# Nanobody design against a DUF4194 domain-containing protein

The starting design was a nanobody (VHH) that met its target, a DUF4194 domain-containing protein from Pseudomonadota, mainly through CDR2 and CDR3. Every structure and binding outcome here came from computation, not measurement.

Target: MTLNETLHAQLSLHALSLERFREIVARLFAVGIVMREEDGVEQRLYDDARRIEACLGDYFQLGGFRLEHNLKGEFFRLYAPGAEVPGLPEDGLEPVPGLRARLSPDFVAAALALRFQYQQGLAEGGSRLTDSGEVLTRFEELSATLQTQLKRALPPTSVERQRLLNELKRHRLIRLAANFSMDDEDALLAIRPTILGIISDDMLEAALESEPLAVGSEAAADEEQGDLQGTLDEMPEDALEDSLEAAHKEGSIE

Starting design: QVQLQESGGGLVQPGGSLRLSCAASGSTFSFDLVGWYRQAPGKQREQVATILSSGITFYADSVKGRFTISRDNAKNTVYLQMNSLKPEDTAVYYCNAILMSRSGSLFESWGQGTQVTVSS

Backbone model:
Amino acid sequence: MTLNETLHAQLSLHALSLERFREIVARLFAVGIVMREEDGVEQRLYDDARRIEACLGDYFQLGGFRLEHNLKGEFFRLYAPGAEVPGLPEDGLEPVPGLRARLSPDFVAAALALRFQYQQGLAEGGSRLTDSGEVLTRFEELSATLQTQLKRALPPTSVERQRLLNELKRHRLIRLAANFSMDDEDALLAIRPTILGIISDDMLEAALESEPLAVGSEAAADEEQGDLQGTLDEMPEDALEDSLEAAHKEGSIE
Amino acid sequence: QVQLQESGGGLVQPGGSLRLSCAASGSTFSFDLVGWYRQAPGKQREQVATILSSGITFYADSVKGRFTISRDNAKNTVYLQMNSLKPEDTAVYYCNAILMSRSGSLFESWGQGTQVTVSS
Repeated sequence: MTLNETLHAQLSLHALSLERFREIVARLFAVGIVMREEDGVEQRLYDDARRIEACLGDYFQLGGFRLEHNLKGEFFRLYAPGAEVPGLPEDGLEPVPGLRARLSPDFVAAALALRFQYQQGLAEGGSRLTDSGEVLTRFEELSATLQTQLKRALPPTSVERQRLLNELKRHRLIRLAANFSMDDEDALLAIRPTILGIISDDMLEAALESEPLAVGSEAAADEEQGDLQGTLDEMPEDALEDSLEAAHKEGSIE
Repeated sequence: QVQLQESGGGLVQPGGSLRLSCAASGSTFSFDLVGWYRQAPGKQREQVATILSSGITFYADSVKGRFTISRDNAKNTVYLQMNSLKPEDTAVYYCNAILMSRSGSLFESWGQGTQVTVSS
């Protein structure tokens, strides 16, 4: 029996088309995450992916990838070969450089700053924590955290700052207010719990203890810096970002 | 766009009570989080109390046990009951609401503020 025949049998068992399977796989390769709460398309993809989770896992494992399911957050995250998965041992594979997206030092620093703020929001007894598990913060607080904790600044130009925020949003790490403006330092943003899937407690602690000077993750090509880059490199640019309209949002949070 | 209107501020003696109201009008967005903030002259705005759509509440340490936040969903109104008021509670009190559209976008609105003065 061929792999195709086995796949078709499994999909038929769960009443799923090959087209839907391809759509799930393409979204995971292109974006690295399928999150039920994102929109109506991802809601349907998540619900279907959950029904065939074992089949999807086996498919990706043949390529050396790891598919992780966060039941509480209702999302699947795809990790490239050799990538560090928070809370799990290494897979013993070599990282594949061609599978990594080029992520700027500013992106990595911002992700670390957001992870720090997320931890602070949890430690404060949830006063900034939403029912969906997101931590509310201000754009000014992100800038302050970068400066005080990591000794870095946001990019100097409005264009570069907007690119940074778009990348963070594309990776499902933040939400922006609908009226968000780069000119408003008090502008609201929300840090999503997906940040925990790419920046662990150990990564945060290591980044805060090391000197986060000009030798950030890109300038220092050692293994600790590569782990963050490898985790973040699974996400190619703008494949499926905004193509949805009439979507029902289920308010299941817990 | 949602409009917030605070009311219930005023002058009160130490140990007294006030109830602030924050009424929302306008858009059909539902509240996900409503909070009270305050700002004394020359100081930064600080969070006082918040209430989630689930009913979970949070309070600043300085007001815990004295202030109670509540909501009336039928009236689209949030209240801050302030008891055992102290001169340190003197500030302009602002209502803040965070709303989620059907698309999942966040919207934030602030009220214009209501003055609370606690003096003998």

Numbering is sequential along each chain, not by an antibody scheme. In CDR2, binder L52 and F58 lay against the target loop spanning G125 to D131, while S53 and S54 hydrogen-bonded to its D131. In CDR3, binder I98 and L106 covered target L188, L106 paired backbones with target A178, and E108 formed a salt bridge with target R138.

## 1. L33V

Binder L33, in CDR1, only grazed target L136. Shortening it to valine raised predicted affinity sharply, and the swap was kept.

V33 lightly touched target T130 and L136, but more changed around it. Binder Q47 gained a hydrogen bond to the backbone of target S127, M100 reached target T130, and L106 paired backbones with target L176, while F58 left target G125 and G126. The smaller side chain may have let the surfaces settle together.

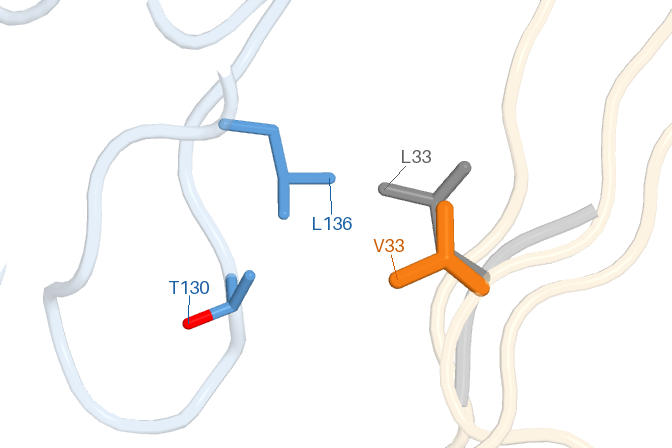
L33V near target T130 and L136, with the old side chain gray, the new one orange and target residues blue. Only one of the repeated predictions is pictured each time, with dashes for its possible hydrogen bonds; the text goes by what most predictions agree on, which may be fewer bonds.

## 2. L52F

Binder L52 rested on target T130 and D131. With phenylalanine there, the nanobody was far less likely to bind, by the model. No reliable pose emerged, so the ring's contacts were unknown, and it may have fitted poorly with these CDR2 neighbors.

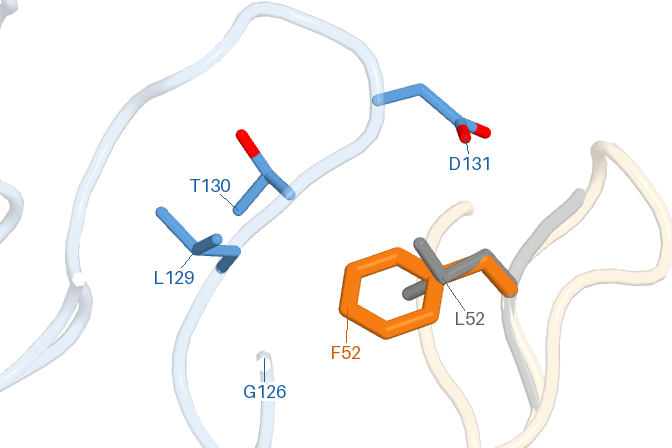
L52F overlaid on the earlier pose, with target G126, L129, T130 and D131.

## 3. I98M, F107L

In CDR3, binder I98 contacted target L188, and F107 contacted target A178. Swapping both was predicted to impair binding severely and left the pose uncertain. The replacements were still hydrophobic, so shape may have mattered, though neither was tested alone.

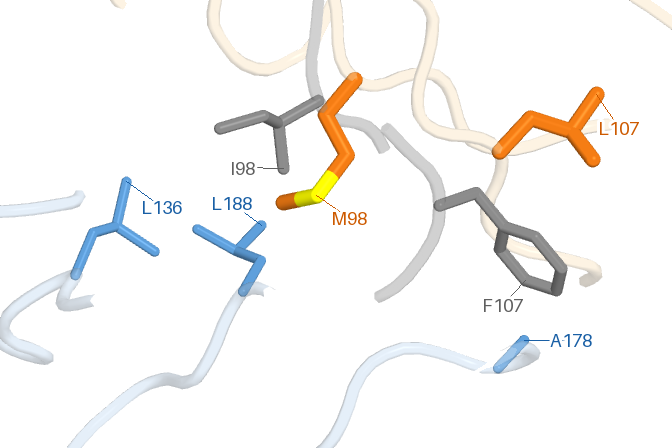
I98M and F107L overlaid on the earlier pose, with target L136, A178 and L188.

## 4. V33S, L52N, L106W

Binder V33 brushed target T130 and L136, and L52 lay on T130 and D131. Binder L106 covered target R175, L176 and L188 to A190. Predicted affinity fell steeply.

N52 hydrogen-bonded to the target backbone at G126 and L129, and W106 reached target L136 but lost the backbone pairing with L176. The pose shifted, breaking the hydrogen bonds of binder Q47 and S54 and bringing binder D32 near the like-charged target D131. These costs probably outweighed the new contacts.

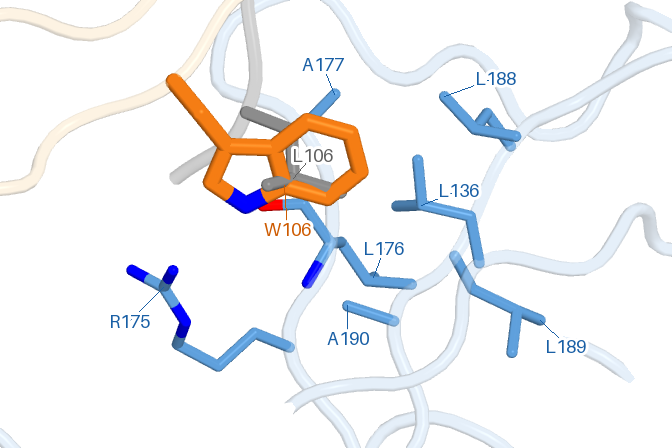
L106W with target L136, R175 to A177 and L188 to A190.

## 5. S54H, M100I, E108L

Binder S54 hydrogen-bonded to target D131, M100 touched target T130 and R175, and E108 paired with target R138. The three swaps were predicted to destabilize the complex greatly, and the model could not place the variant with confidence. Leucine cannot form a salt bridge and histidine is much bulkier than serine, so polar anchors in both loops may have suffered.

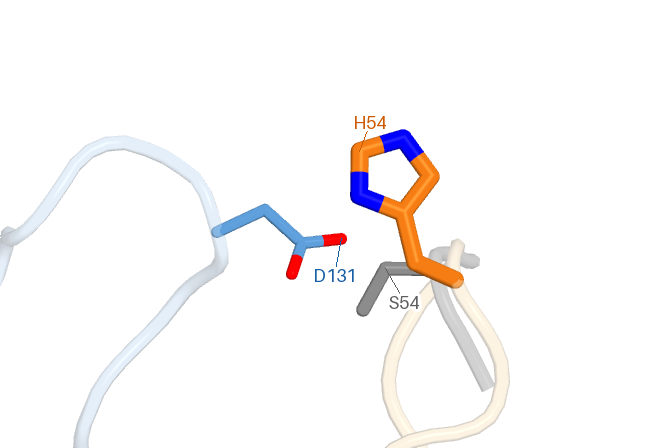
S54H overlaid on the earlier pose, with target D131.

## 6. F31P, M100D, G104N

Binder F31 had no lasting target contact, M100 lay against target T130 and R175, and G104 skimmed target R175 and L176. Predicted affinity decreased.

D100 formed a salt bridge with target R175, and N104 hydrogen-bonded to target E38 and R175. However, binder L106 lost its backbone pairing with target L176 and its packing on L176 and L189. Exposed polar contacts compete with water and may not have repaid that loss.

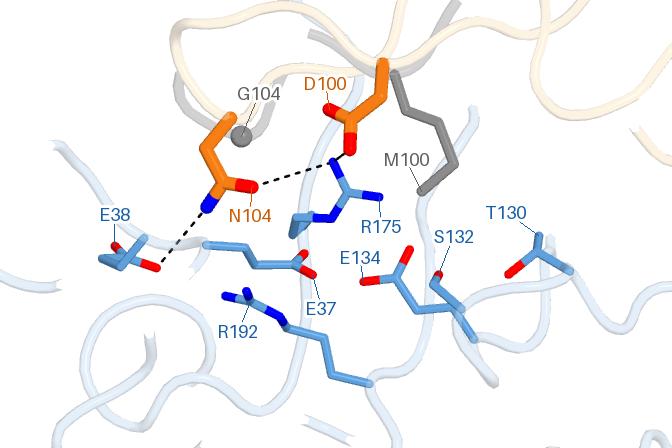
M100D and G104N with nearby target residues including E38, T130 and R175.

## 7. S54T, S101Y

Binder S54 bonded to target D131 through both backbone and side chain, while S101 only brushed target R175. This variant was much less likely to bind, by the model, and had no dependable pose. Threonine keeps the hydroxyl, but its extra methyl or the large tyrosine may have disturbed a loop.

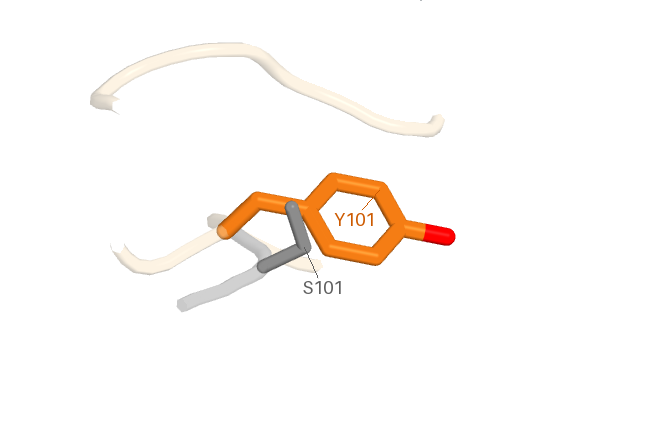
S101Y overlaid on the earlier pose, with no target residue close enough to draw.

## 8. M100S, F107K

Binder M100 leaned on target T130 and R175, and F107 on target A178. Predicted affinity dropped a long way, and no convincing pose was found. Both swaps replaced nonpolar side chains with polar ones, plausibly weakening CDR3 packing.

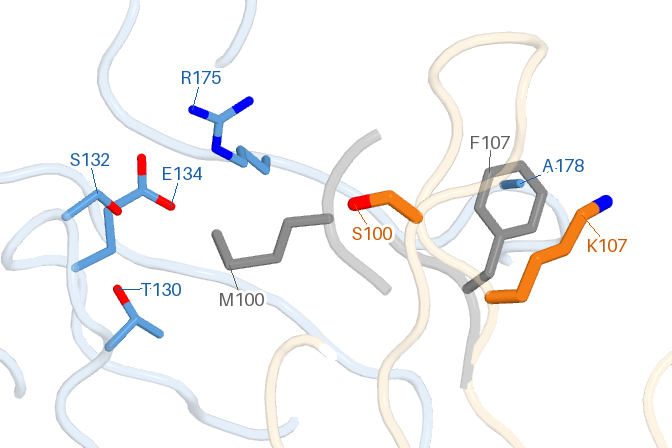
M100S and F107K overlaid on the earlier pose, with target residues including T130, R175 and A178.

## 9. V33F, I56H, L106W

Binder V33 lightly touched target T130 and L136, I56 grazed target D131, and L106 paired backbones with target L176 and A178. Together the swaps were predicted to impair binding.

F33 contacted target S127, R128 and L136, while H56 made no consistent contact. W106 again reached target L136 without the L176 pairing, and binder M100 and S105 lost their packing. The added rings may have wedged CDR3 out of place.

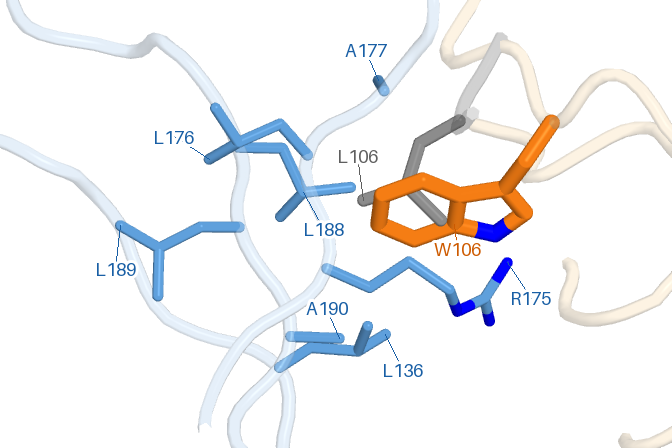
L106W among target L136, R175 to A177 and L188 to A190.

## 10. L52Y, L106G

Binder L52 sat on target T130 and D131, and L106 spanned the patch around target R175 and L188. Predicted affinity decreased greatly, and the pose was unresolved. Glycine removed a broadly packed side chain, a likely cost, though tyrosine may also have contributed.

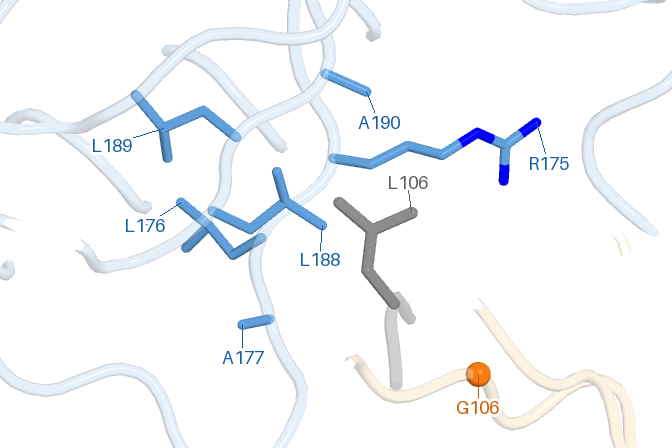
L106G overlaid on the earlier pose, with target R175 to A177 and L188 to A190.

## 11. L52F, I56R

Binder L52 contacted target T130 and D131, which I56 only just reached. The pair was predicted to stabilize the complex, and both swaps joined V33 in the best design so far.

F52 lay on target L129 and T130. R56 formed a salt bridge with target D131 and hydrogen-bonded to the backbone of G126 and L129. Since L52F alone had fared badly, arginine made the difference between those variants, probably by securing a loop rich in hydrogen-bond acceptors. I56R was not tested alone.

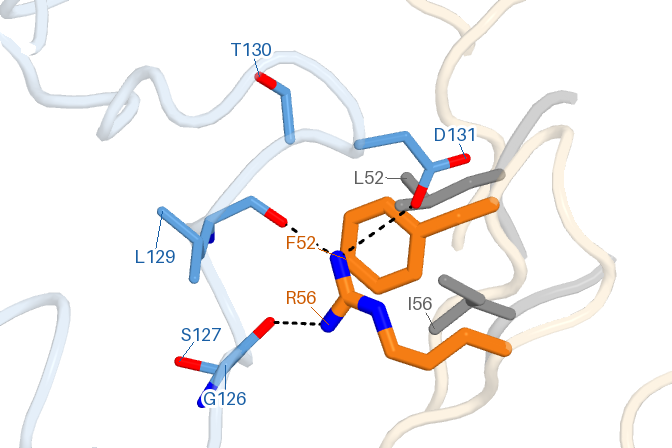
L52F and I56R with target G126, S127 and L129 to D131.

## 12. S53I, G104P, S105R

Binder S53 hydrogen-bonded to target D131, G104 bonded to target R175 through its backbone, and S105 touched target A178. Predicted affinity was essentially unchanged, and the swaps were not kept.

I53 and P104 made only glancing contacts, while R105 stayed on target A178. Binder R45 gained a salt bridge with target D186, and the S103 backbone bonded to target R175, perhaps offsetting the lost bonds.

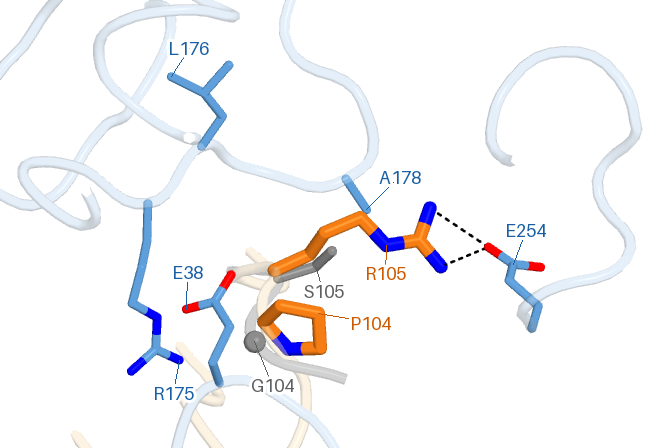
S105R and G104P with target residues including E38, R175 and A178.

## 13. F58Y, I98L, F107W

Binder F58, I98 and F107 rested on target S127, L188 and A178, respectively. Predicted affinity increased, and all three swaps were carried forward.

Y58 stayed on target S127, L98 spanned target L136 and L188, and W107 covered target A178 and N179. In a shifted pose, binder R45 paired with target D186, N96 bonded to target R138, and the E108 backbone bonded to target N179. Binder G104 and L106 lost their bonds to target R175 and L176, and S105 left A178. Wider packing and the new polar contacts probably outweighed these losses, though no single swap could be credited.

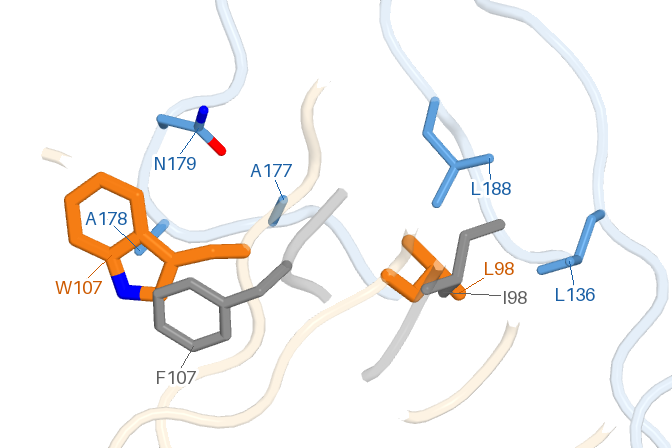
F107W and I98L with target L136, A177 to N179 and L188.

## 14. S105D

Binder S105 now had no persistent target contact. Aspartate there was predicted to destabilize the complex markedly. D105 only skimmed target K169, R175 and L176, with no salt bridge. The contacts did not explain a loss this large.

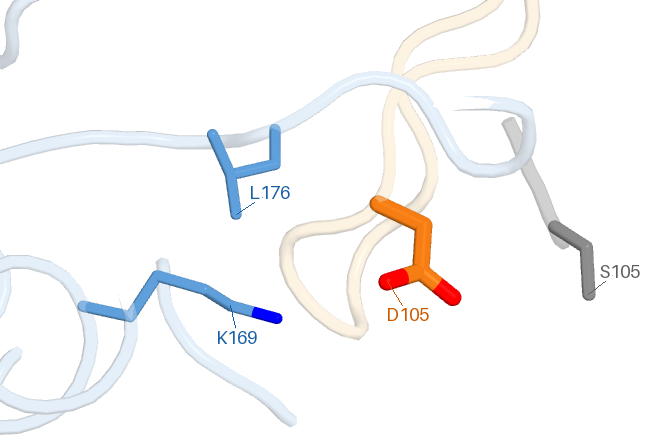
S105D near target K169 and L176, with the old binder overlaid on the new pose.

## 15. V33L, S105D

Binder V33 grazed target T130 and L136, while S105 stood clear. Predicted affinity fell far below that of the best design so far.

L33 and D105 touched the target only lightly, and the pose moved. Binder G104 and L106 regained some contacts, but R45 lost target D186, N96 lost R138, and L98 lost L188. S105D alone had already caused a large drop, so leucine's share was unclear.

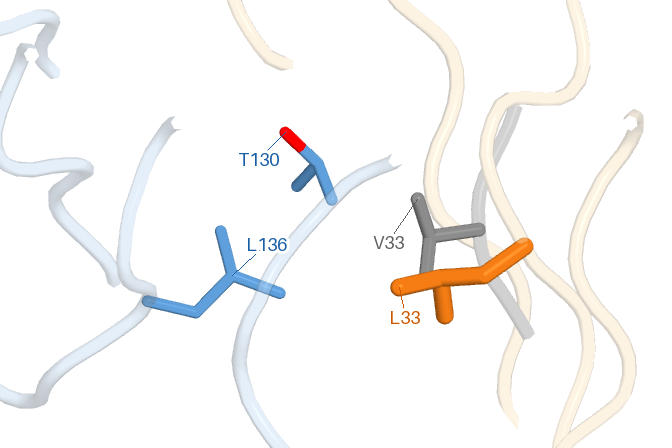
V33L with target T130 and L136.

## 16. F52T, Y58L

Binder F52 covered target L129 and T130, and Y58 lay on target S127. Removing both rings made the nanobody much less likely to bind, by the model, and no trustworthy pose remained. The smaller side chains may have covered this target loop too poorly.

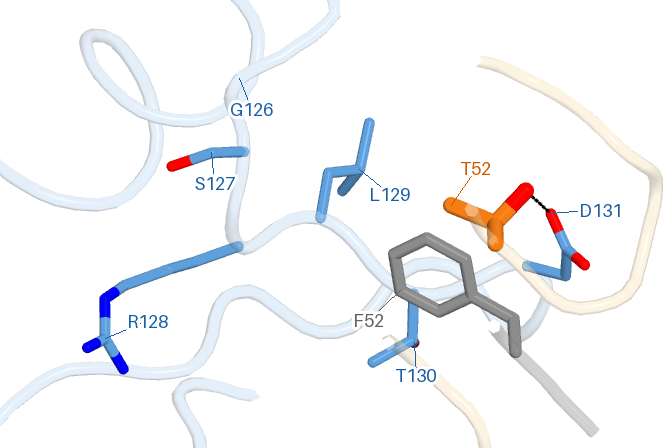
F52T with target G126 to D131.

## 17. F29S, M100L

Neither binder F29 nor M100 consistently touched the target at this stage. Swapping them was predicted to impair binding heavily.

S29 stayed clear and L100 contacted target T130, but binder N96 and W110 lost their contacts with target R138. The old residues may have supported the nanobody's own loop shapes.

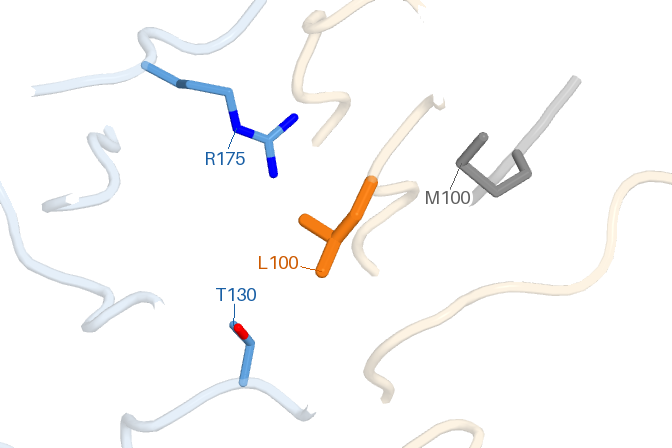
M100L near target T130 and R175, with the old binder overlaid on the new pose.

## The best design and what the target favors

Variant 13 was the best overall, carrying L33V, L52F, I56R, F58Y, I98L and F107W. Its predicted affinity was far above that of the start, with moderate confidence in the modelled interface.

Final design: QVQLQESGGGLVQPGGSLRLSCAASGSTFSFDVVGWYRQAPGKQREQVATIFSSGRTYYADSVKGRFTISRDNAKNTVYLQMNSLKPEDTAVYYCNALLMSRSGSLWESWGQGTQVTVSS

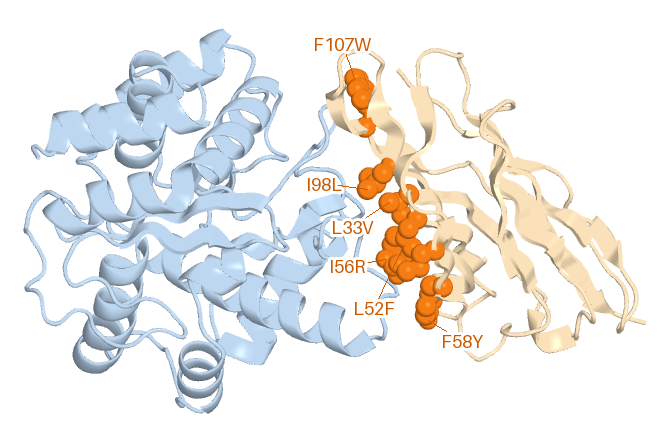
The final complex, with the target pale blue, the binder pale orange and side chains changed from the start as orange spheres.

At the target loop from G126 to D131, the predictions favored hydrogen-bond donors and a positive charge. Binder S53, S54 and R56 converged on D131, while Q47 and R56 bonded to the loop's backbone. Aromatic side chains at binder 52 and 58 covered the loop, though F52 was favorable only alongside R56. Nearby, the compact valine was preferred at binder 33.

Across the rest of the site, the predictions favored hydrophobic packing edged by polar contacts. Binder L98 covered target L136 and L188, W107 covered target A178 and N179, and L106 lay on target R175 while pairing backbones with A178. Binder N96, E108 and W110 surrounded target R138, and binder R45 paired with target D186.

The predictions argued most directly against aspartate at binder 105, and against F52 without R56. Variants that changed binder S54, M100, L106 or E108, or put a non-aromatic residue at 107, also lost predicted affinity, though always with other swaps present. New contacts were generally a poor trade in the model when established ones were lost without enough gained in return.